Interviewer: The target is glutaredoxin from Gelidium: MNIDNIINNYAIVIFIKGEASNPKCIYSVKVIDILNELNVPYKAINILCSPGMKEELKTYSNWPTIPQIYIDGEFIGGVDIITEMYYKKELQEILEVLLNS

The starting nanobody, numbered sequentially along its chain, is: QVQLVESGGGLVQAGGSLRLSCAVSGRIRIFSALGWFRQAPGKEREFVATIGWSISSTLYADSVKGRFTISRDTAKNMVFLQMNSLKIEDTALYYCAVGRLVAGRLFSSEGAVDYWGQGTQVTVSS

Modelled complex:
Amino acid sequence: MNIDNIINNYAIVIFIKGEASNPKCIYSVKVIDILNELNVPYKAINILCSPGMKEELKTYSNWPTIPQIYIDGEFIGGVDIITEMYYKKELQEILEVLLNS
Amino acid sequence: QVQLVESGGGLVQAGGSLRLSCAVSGRIRIFSALGWFRQAPGKEREFVATIGWSISSTLYADSVKGRFTISRDTAKNMVFLQMNSLKIEDTALYYCAVGRLVAGRLFSSEGAVDYWGQGTQVTVSS
């Protein structure tokens, strides 16, 4: 799977364990809950469907864990960074600029 | 490629005010941060203030808190520094700077800066 192609074709891409409708880890649930609460469109990729994808993502982003969140083609962080940005209202500000421009 | 042009510097008496402007040409990415650094003669360039391009968060050096205000106008691709209650020690060459958020946070060191302006001189006299 080509990570560059995916992250550049959608405004928001998340790489998670499981499906958006049925995530398989609590950290993936947290990211999904944040994005759903903000009512923004996103592309969810289940890394469990592609052997080796976790290692590809770790190399691509230089970030060791899943979930990984990409916005406007850029790696933003994992669950801790996105959660912090959400509570500080910074995530909402960025998404408003992205989706209303 | 981003180009930065500062303006608004000049000579001002202590206690006075100046407003610096930075016009940014080129594409500013959504996760950019913009800011101001300054360099007095014979000293190293020091952090003054940063602001997020797409977030309203700001960060100030302790020496300017309460006196300086950074702001931006995303529609005009401009960043501003309102400098009030100026002191003689504020005399410096002021540089506009652009970098990226690092792990979602504003930068405060020149190592995180990707592009610099040429600077605008601020001289505060007694």

Designer: Every structure and every effect on binding here is a computational judgement of a modelled interface, not a measurement.

Interviewer: The first step is I30L/A103L/R105K. What happens?

Designer: The combination is predicted to be advantageous and becomes the working design. In the binder's CDR1, Leu30 lies against the target's Asp72, Ile94, Val97 and Leu98, as isoleucine did. In CDR3, Lys105 preserves the salt bridge to the target's Glu84. Ala103 only grazed the target's Ile81, whereas Leu103 packs against both Ile81 and Trp63. That added hydrophobic contact is a plausible cause, but the three edits come together, so none can take the credit.

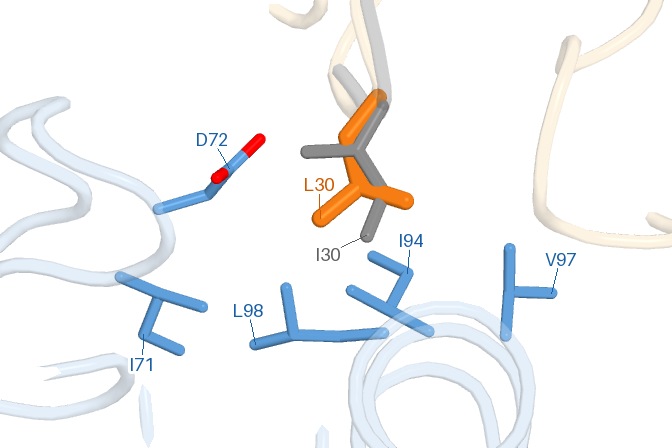
I30L beside the target's Asp72, Ile94, Val97 and Leu98, with the old side chain gray, the new one orange and target residues blue. Only one of the repeated predictions is pictured each time, with dashes for its possible hydrogen bonds; the text follows the consensus of the predictions, so the two can differ.

Interviewer: How does L30W/R100N/G104W fare?

Designer: It is predicted to be severely damaging, with no reliable pose for the complex. Tryptophans replace the binder's well-seated Leu30 and its Gly104, which just brushed the target's Ile81, Met85 and Glu90. Asparagine removes the charge that paired the binder's Arg100 with the target's Glu74. Crowding, the lost charge or both could be responsible.

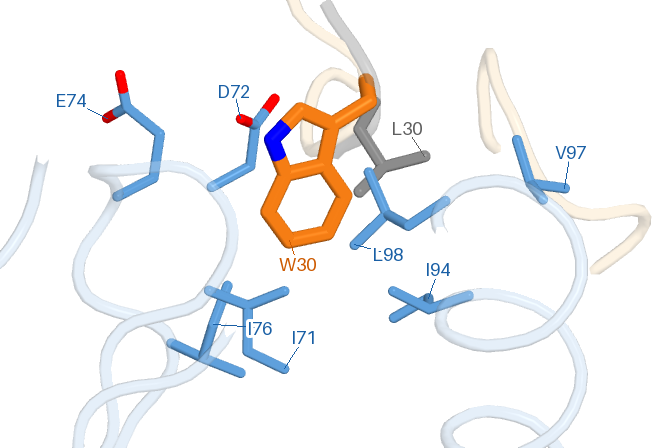
L30W with the target's Asp72, Ile94, Val97 and Leu98.

Interviewer: What about I55V, in CDR2?

Designer: That is predicted to be tolerated, with essentially no change, and the working design keeps Ile55. Valine is one carbon shorter but reaches the same target residues, Glu90, Glu93 and Ile94. The extra carbon seems to add little against this stretch of helix.

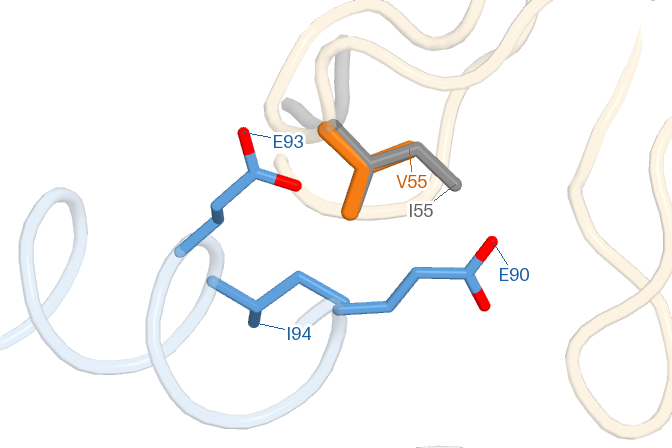
I55V next to the target's Glu90, Glu93 and Ile94.

Interviewer: And its neighbour, with S56N?

Designer: The edit is predicted to be damaging, so serine stays. The binder's Ser56 hydrogen-bonds to the target's Glu93 through both backbone and side chain. Asparagine keeps those bonds and adds some packing against Glu93, so the contacts don't explain the setback.

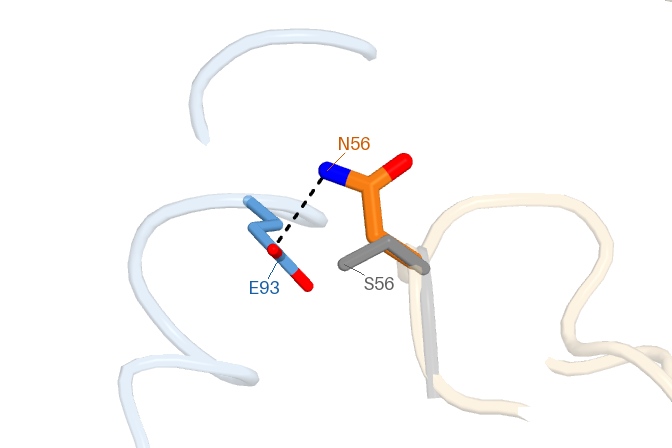
S56N and the target's Glu93.

Interviewer: What does L30Y do?

Designer: It is also predicted to be damaging. Tyr30 still meets the target's Asp72, Val97 and Leu98 and hydrogen-bonds to its terminal Ser101, but loses Ile94. Elsewhere, the binder's Arg29 gains a hydrogen bond to the backbone of Asp72, its Phe31 reaches Met85, and its Ser54 reaches Ile94. My inference is that the ring fits this hydrophobic patch less well than leucine, and the new contacts don't compensate.

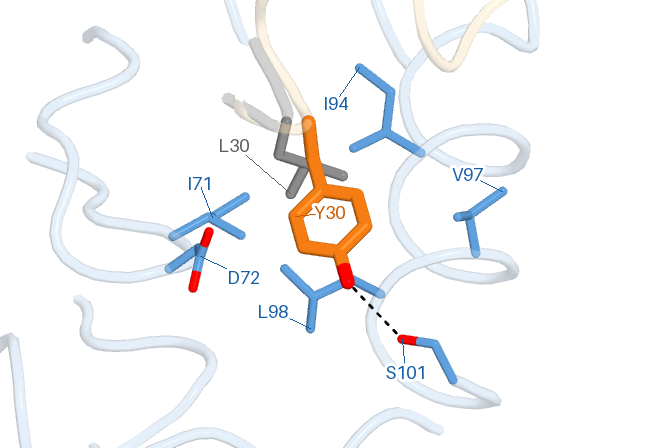
L30Y among the target's Asp72, Ile94, Val97, Leu98 and Ser101.

Interviewer: Next comes R29M/S57R/L103I.

Designer: Together they are predicted to be heavily damaging, and no dependable binding pose emerges. Methionine cannot make the salt bridge from the binder's Arg29 to the target's Glu74. A long arginine replaces Ser57, which hydrogen-bonded to the target's Glu90, and isoleucine moves the branch point of the side chain that lay on Trp63 and Ile81. I can't tell which matters most.

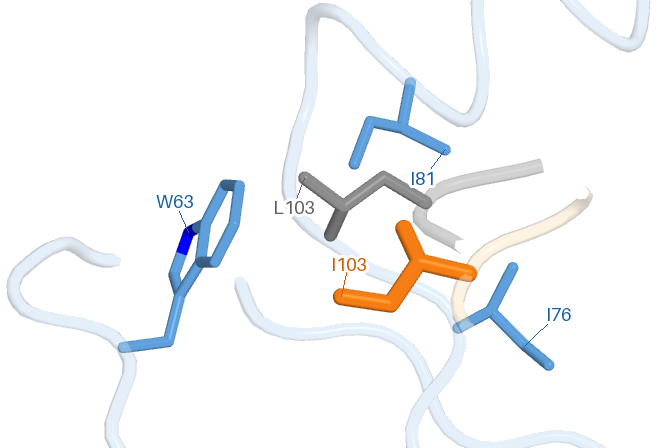
L103I near the target's Trp63, Ile76 and Ile81.

Interviewer: What if the only edit is S57G?

Designer: Glycine is predicted to be damaging there. The hydrogen bond from the binder's Ser57 to the target's Glu90 disappears, and no stable contact replaces it. A hydroxyl is a good partner for a carboxylate, so its loss is the likely cost, though glycine may also loosen the loop.

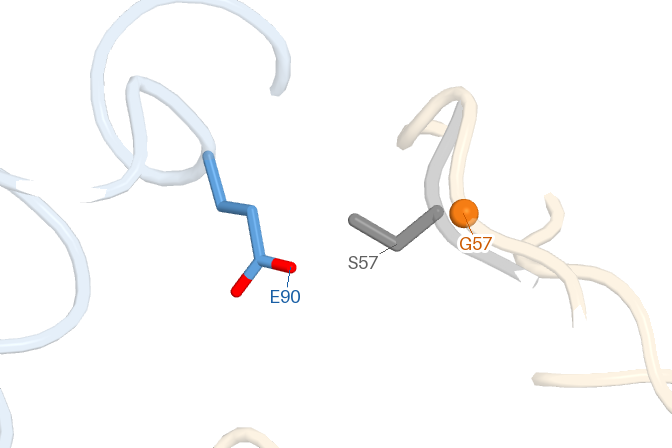
S57G and the target's Glu90.

Interviewer: And S57T, at the same position?

Designer: Threonine is predicted to be advantageous, and it joins the working design. It carries a hydroxyl too and keeps the hydrogen bond to the target's Glu90. No new contact accounts for the gain. Perhaps its branched side chain holds the hydroxyl or the loop more steadily.

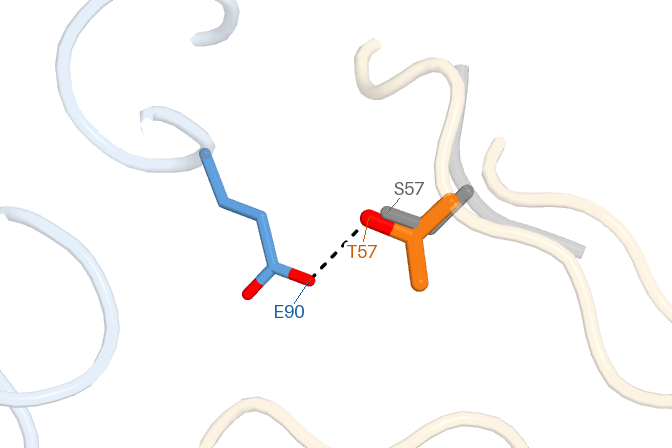
S57T beside the target's Glu90.

Interviewer: Back in CDR1, how does F31G turn out?

Designer: It is predicted to be very damaging, and the binder has no trustworthy placement. Its Phe31 rested on the target's Ile71, Glu74, Ile76 and Ile94, spanning strand and helix. Glycine leaves nothing to cover those isoleucines, which suggests this position is a hydrophobic anchor.

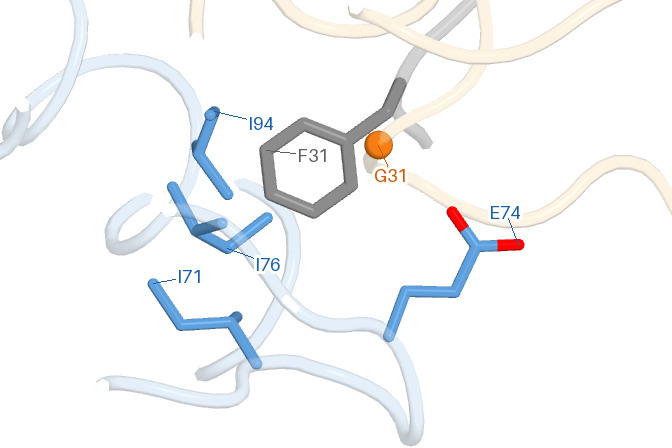
F31G with the target's Ile71, Glu74, Ile76 and Ile94.

Interviewer: What comes of L30F?

Designer: Phenylalanine is predicted to be severely damaging, leaving the pose uncertain. It is hydrophobic like leucine, so shape is the likelier problem: a rigid, flat ring may not settle among the target's Asp72, Ile94, Val97 and Leu98. Tyrosine fared less badly, possibly helped by its hydrogen bond to Ser101.

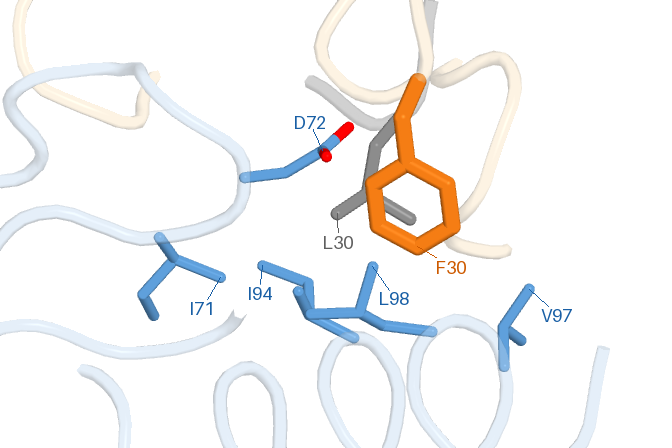
L30F alongside the target's Asp72, Ile94, Val97 and Leu98.

Interviewer: In CDR3, what is the effect of L103S?

Designer: It is predicted to be damaging. The binder's Leu103 covered the target's Trp63 and Ile81, while the small, polar serine loses Trp63 and hardly reaches Ile81. Because this edit stands alone, it supports the idea that nonpolar packing here is useful.

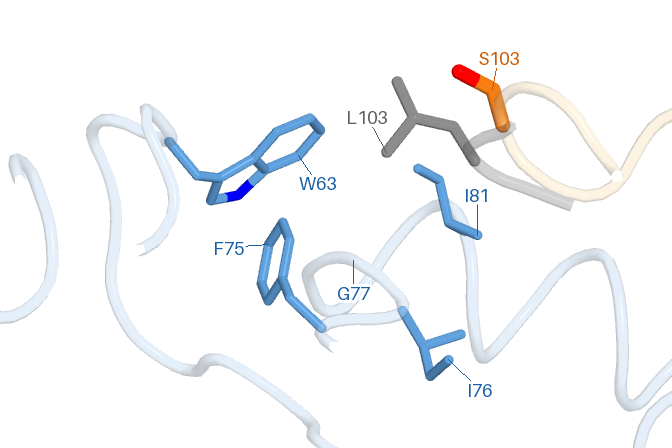
L103S near the target's Trp63, Phe75, Ile76 and Ile81.

Interviewer: Now take S56T/R100G/G104N.

Designer: That set is predicted to be strongly damaging. The binder's Thr56 retains both hydrogen bonds to the target's Glu93 and packs against it, and Asn104 now leans on the target's Met85. Gly100, however, gives up the salt bridge to Glu74 and makes no lasting contact. That is the most visible loss, but asparagine at position 56 also kept its bonds and still fared worse, so I can't blame R100G alone.

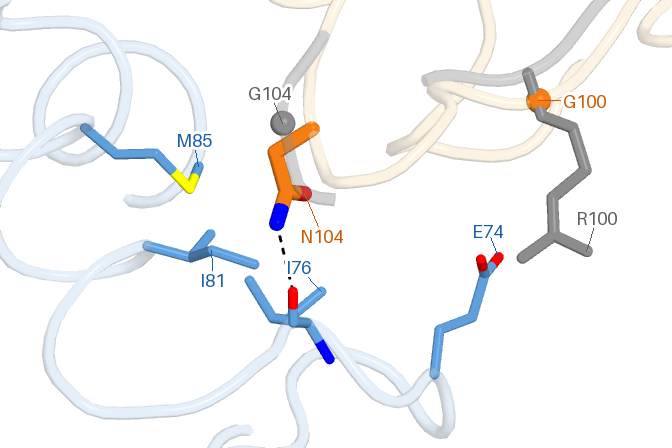
G104N and R100G with the target's Glu74, Ile76, Ile81 and Met85.

Interviewer: How about F31D?

Designer: Aspartate is predicted to be highly damaging, with no convincing pose. It would put a negative charge against the target's Ile71, Ile76 and Ile94, and close to the negative Glu74. Burying that charge is probably costly, on top of losing the ring's hydrophobic contact.

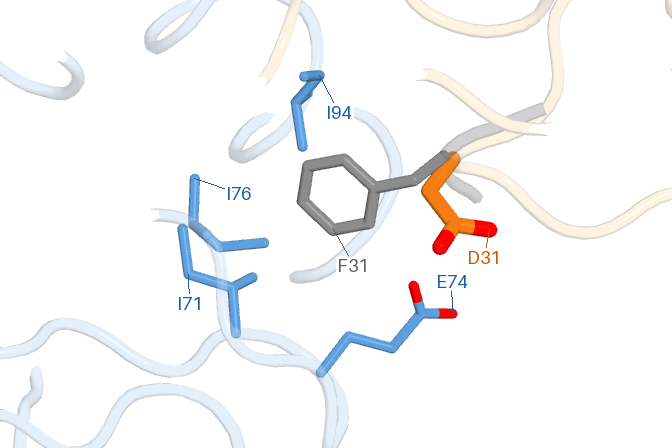
F31D, laid onto the earlier design's pose, with the target's Ile71, Glu74, Ile76 and Ile94.

Interviewer: Where does L30P leave things?

Designer: It is predicted to be very damaging. Pro30 keeps the target's Val97 and Leu98 but loses Asp72 and Ile94. The binder's Arg29 picks up a salt bridge to Asp72 and a hydrogen bond to its backbone, yet over in CDR2, Ser56 loses both bonds to the target's Glu93. Proline's short reach and constrained backbone may shift how the whole binder sits.

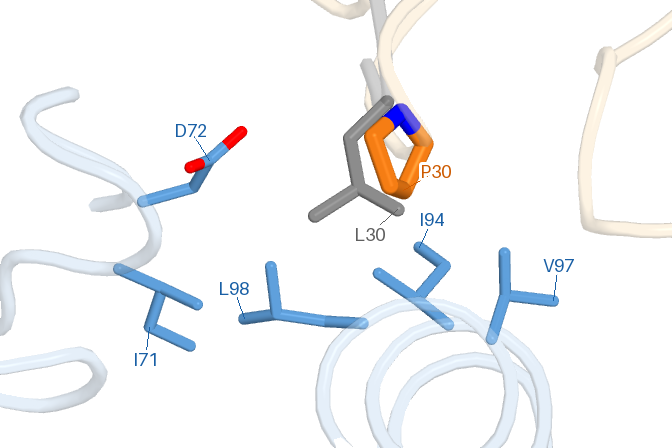
L30P among the target's Asp72, Ile94, Val97 and Leu98.

Interviewer: Turning to CDR2, what does S54L bring?

Designer: It is predicted to be damaging. In the working design, the binder's Ser54 touches the target's Ile94. Leucine keeps that contact and adds Val97, and the binder's Phe31 gains Met85, but its Leu30 loses Val97. The larger side chain seems to compete with Leu30 for the same surface.

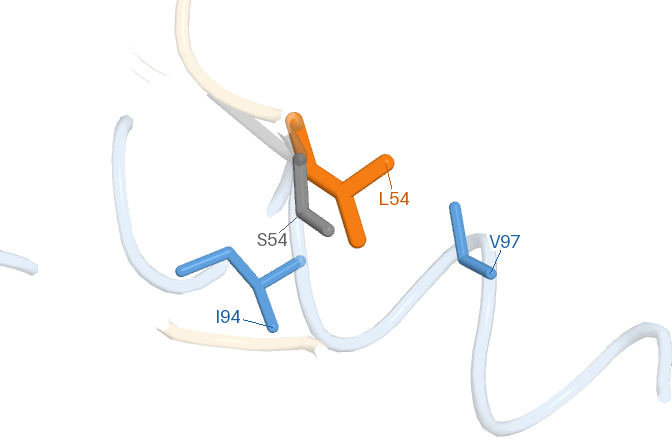
S54L beside the target's Ile94 and Val97.

Interviewer: In CDR1 again, how does F31S do?

Designer: Serine is predicted to be severely damaging, and the complex has no reliable pose. It is too small and polar to cover the target's Ile71, Ile76 and Ile94 as the binder's Phe31 did. Since uncharged serine and glycine both fare badly, as aspartate does, the loss of hydrophobic bulk is the likely common cause.

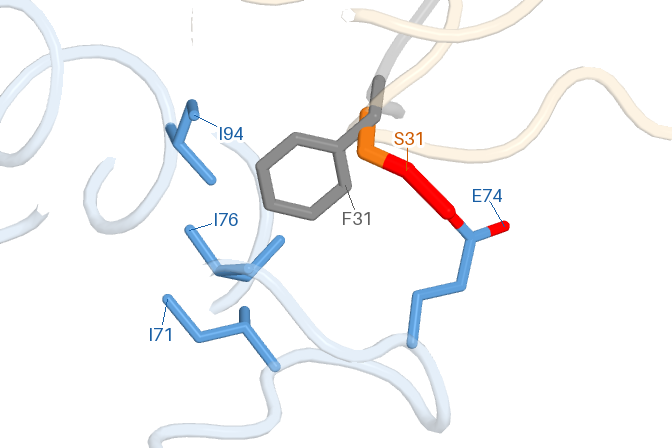
F31S near the target's Ile71, Glu74, Ile76 and Ile94.

Interviewer: And S54R?

Designer: Arginine is predicted to be damaging, so the binder's Ser54 remains. It trades the target's Ile94 for Val97 and forms no salt bridge to repay bringing a charge to a nonpolar surface. With both leucine and arginine faring worse, this position appears to suit a small residue.

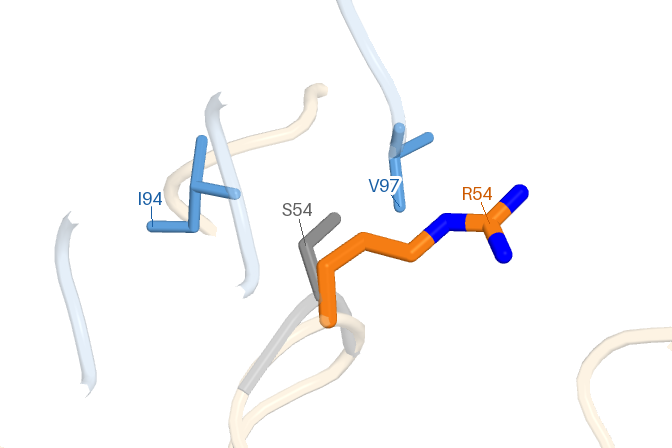
S54R with the target's Ile94 and Val97.

Interviewer: What happens with R29K/L103M/K105V?

Designer: The trio is predicted to be heavily damaging. The binder's Arg29 only skims the target's Glu74 at this stage, and lysine does the same. Met103 keeps the target's Trp63 and Ile81 and adds Phe75. Val105 makes no steady contact: it removes a positive charge near the target's Lys88, but also the salt bridge to Glu84. That lost bridge is a reasonable suspect, though it isn't tested alone.

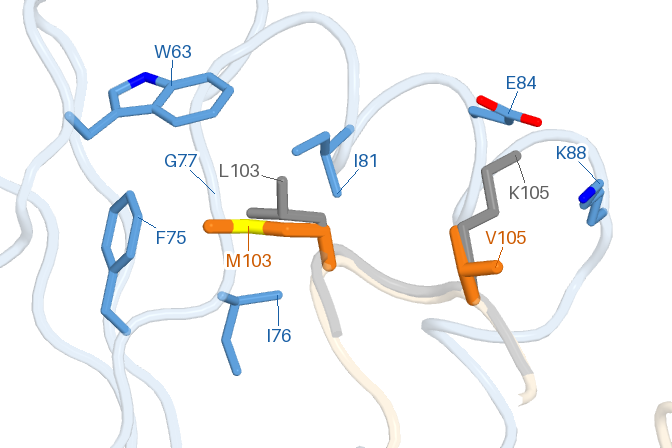
L103M and K105V with the target's Trp63, Phe75, Ile81, Glu84 and Lys88.

Interviewer: What is the result of F31L?

Designer: Leucine is predicted to be advantageous and enters the working design. It keeps the target's Glu74 and Ile94 while letting go of Ile71 and Ile76, so the gain isn't explained by added contact. Set against glycine, aspartate and serine, it suggests that the position needs a substantial hydrophobic side chain, but not necessarily a ring.

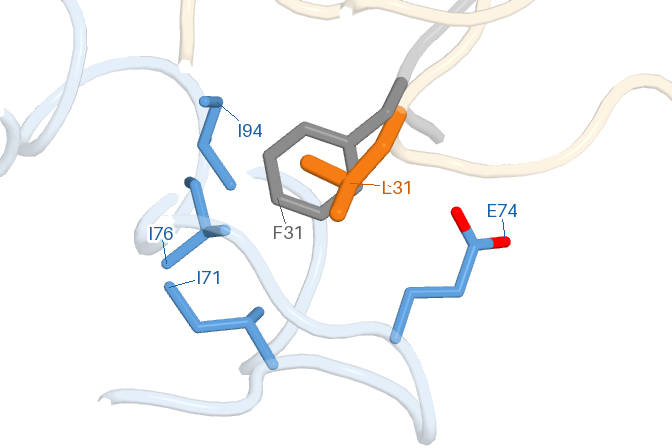
F31L with the target's Ile71, Glu74, Ile76 and Ile94.

Interviewer: Which design comes out best overall?

Designer: The one carrying I30L/F31L/S57T/A103L/R105K. It is predicted to be far better than the start, with moderate confidence in the modelled interface. Its sequence is: QVQLVESGGGLVQAGGSLRLSCAVSGRIRLLSALGWFRQAPGKEREFVATIGWSISTTLYADSVKGRFTISRDTAKNMVFLQMNSLKIEDTALYYCAVGRLVLGKLFSSEGAVDYWGQGTQVTVSS

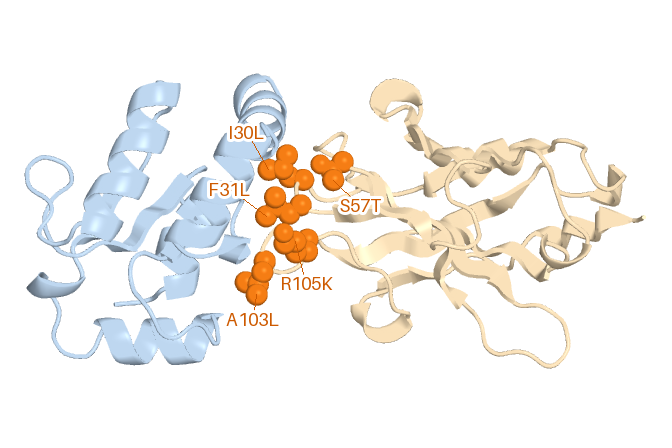
The whole final complex, target pale blue and binder pale orange, with side chains that differ from the start as orange spheres.

Interviewer: So what does this target want from a binder?

Designer: The predictions favor a hydrophobic core with polar partners around it. The binder's Leu30 covers the target's Ile94, Val97 and Leu98, and Leu31 lies against Ile94 and Glu74. They disfavor aromatics or proline at position 30, and glycine or small polar and acidic residues at 31. Leucine at 103 adds a second nonpolar contact, on the target's Trp63, where serine falls short.

In CDR2, they favor a small serine at 54 over leucine or arginine, isoleucine or valine at 55, serine at 56 for the target's Glu93, and threonine at 57 for its Glu90. Positive residues at the binder's 29 and 100 pair with the target's Glu74, and one at 105 pairs with Glu84. These look worth keeping, although they are only ever removed alongside other edits. Throughout, the predictions favor modest side chains that fit over larger ones that simply touch more.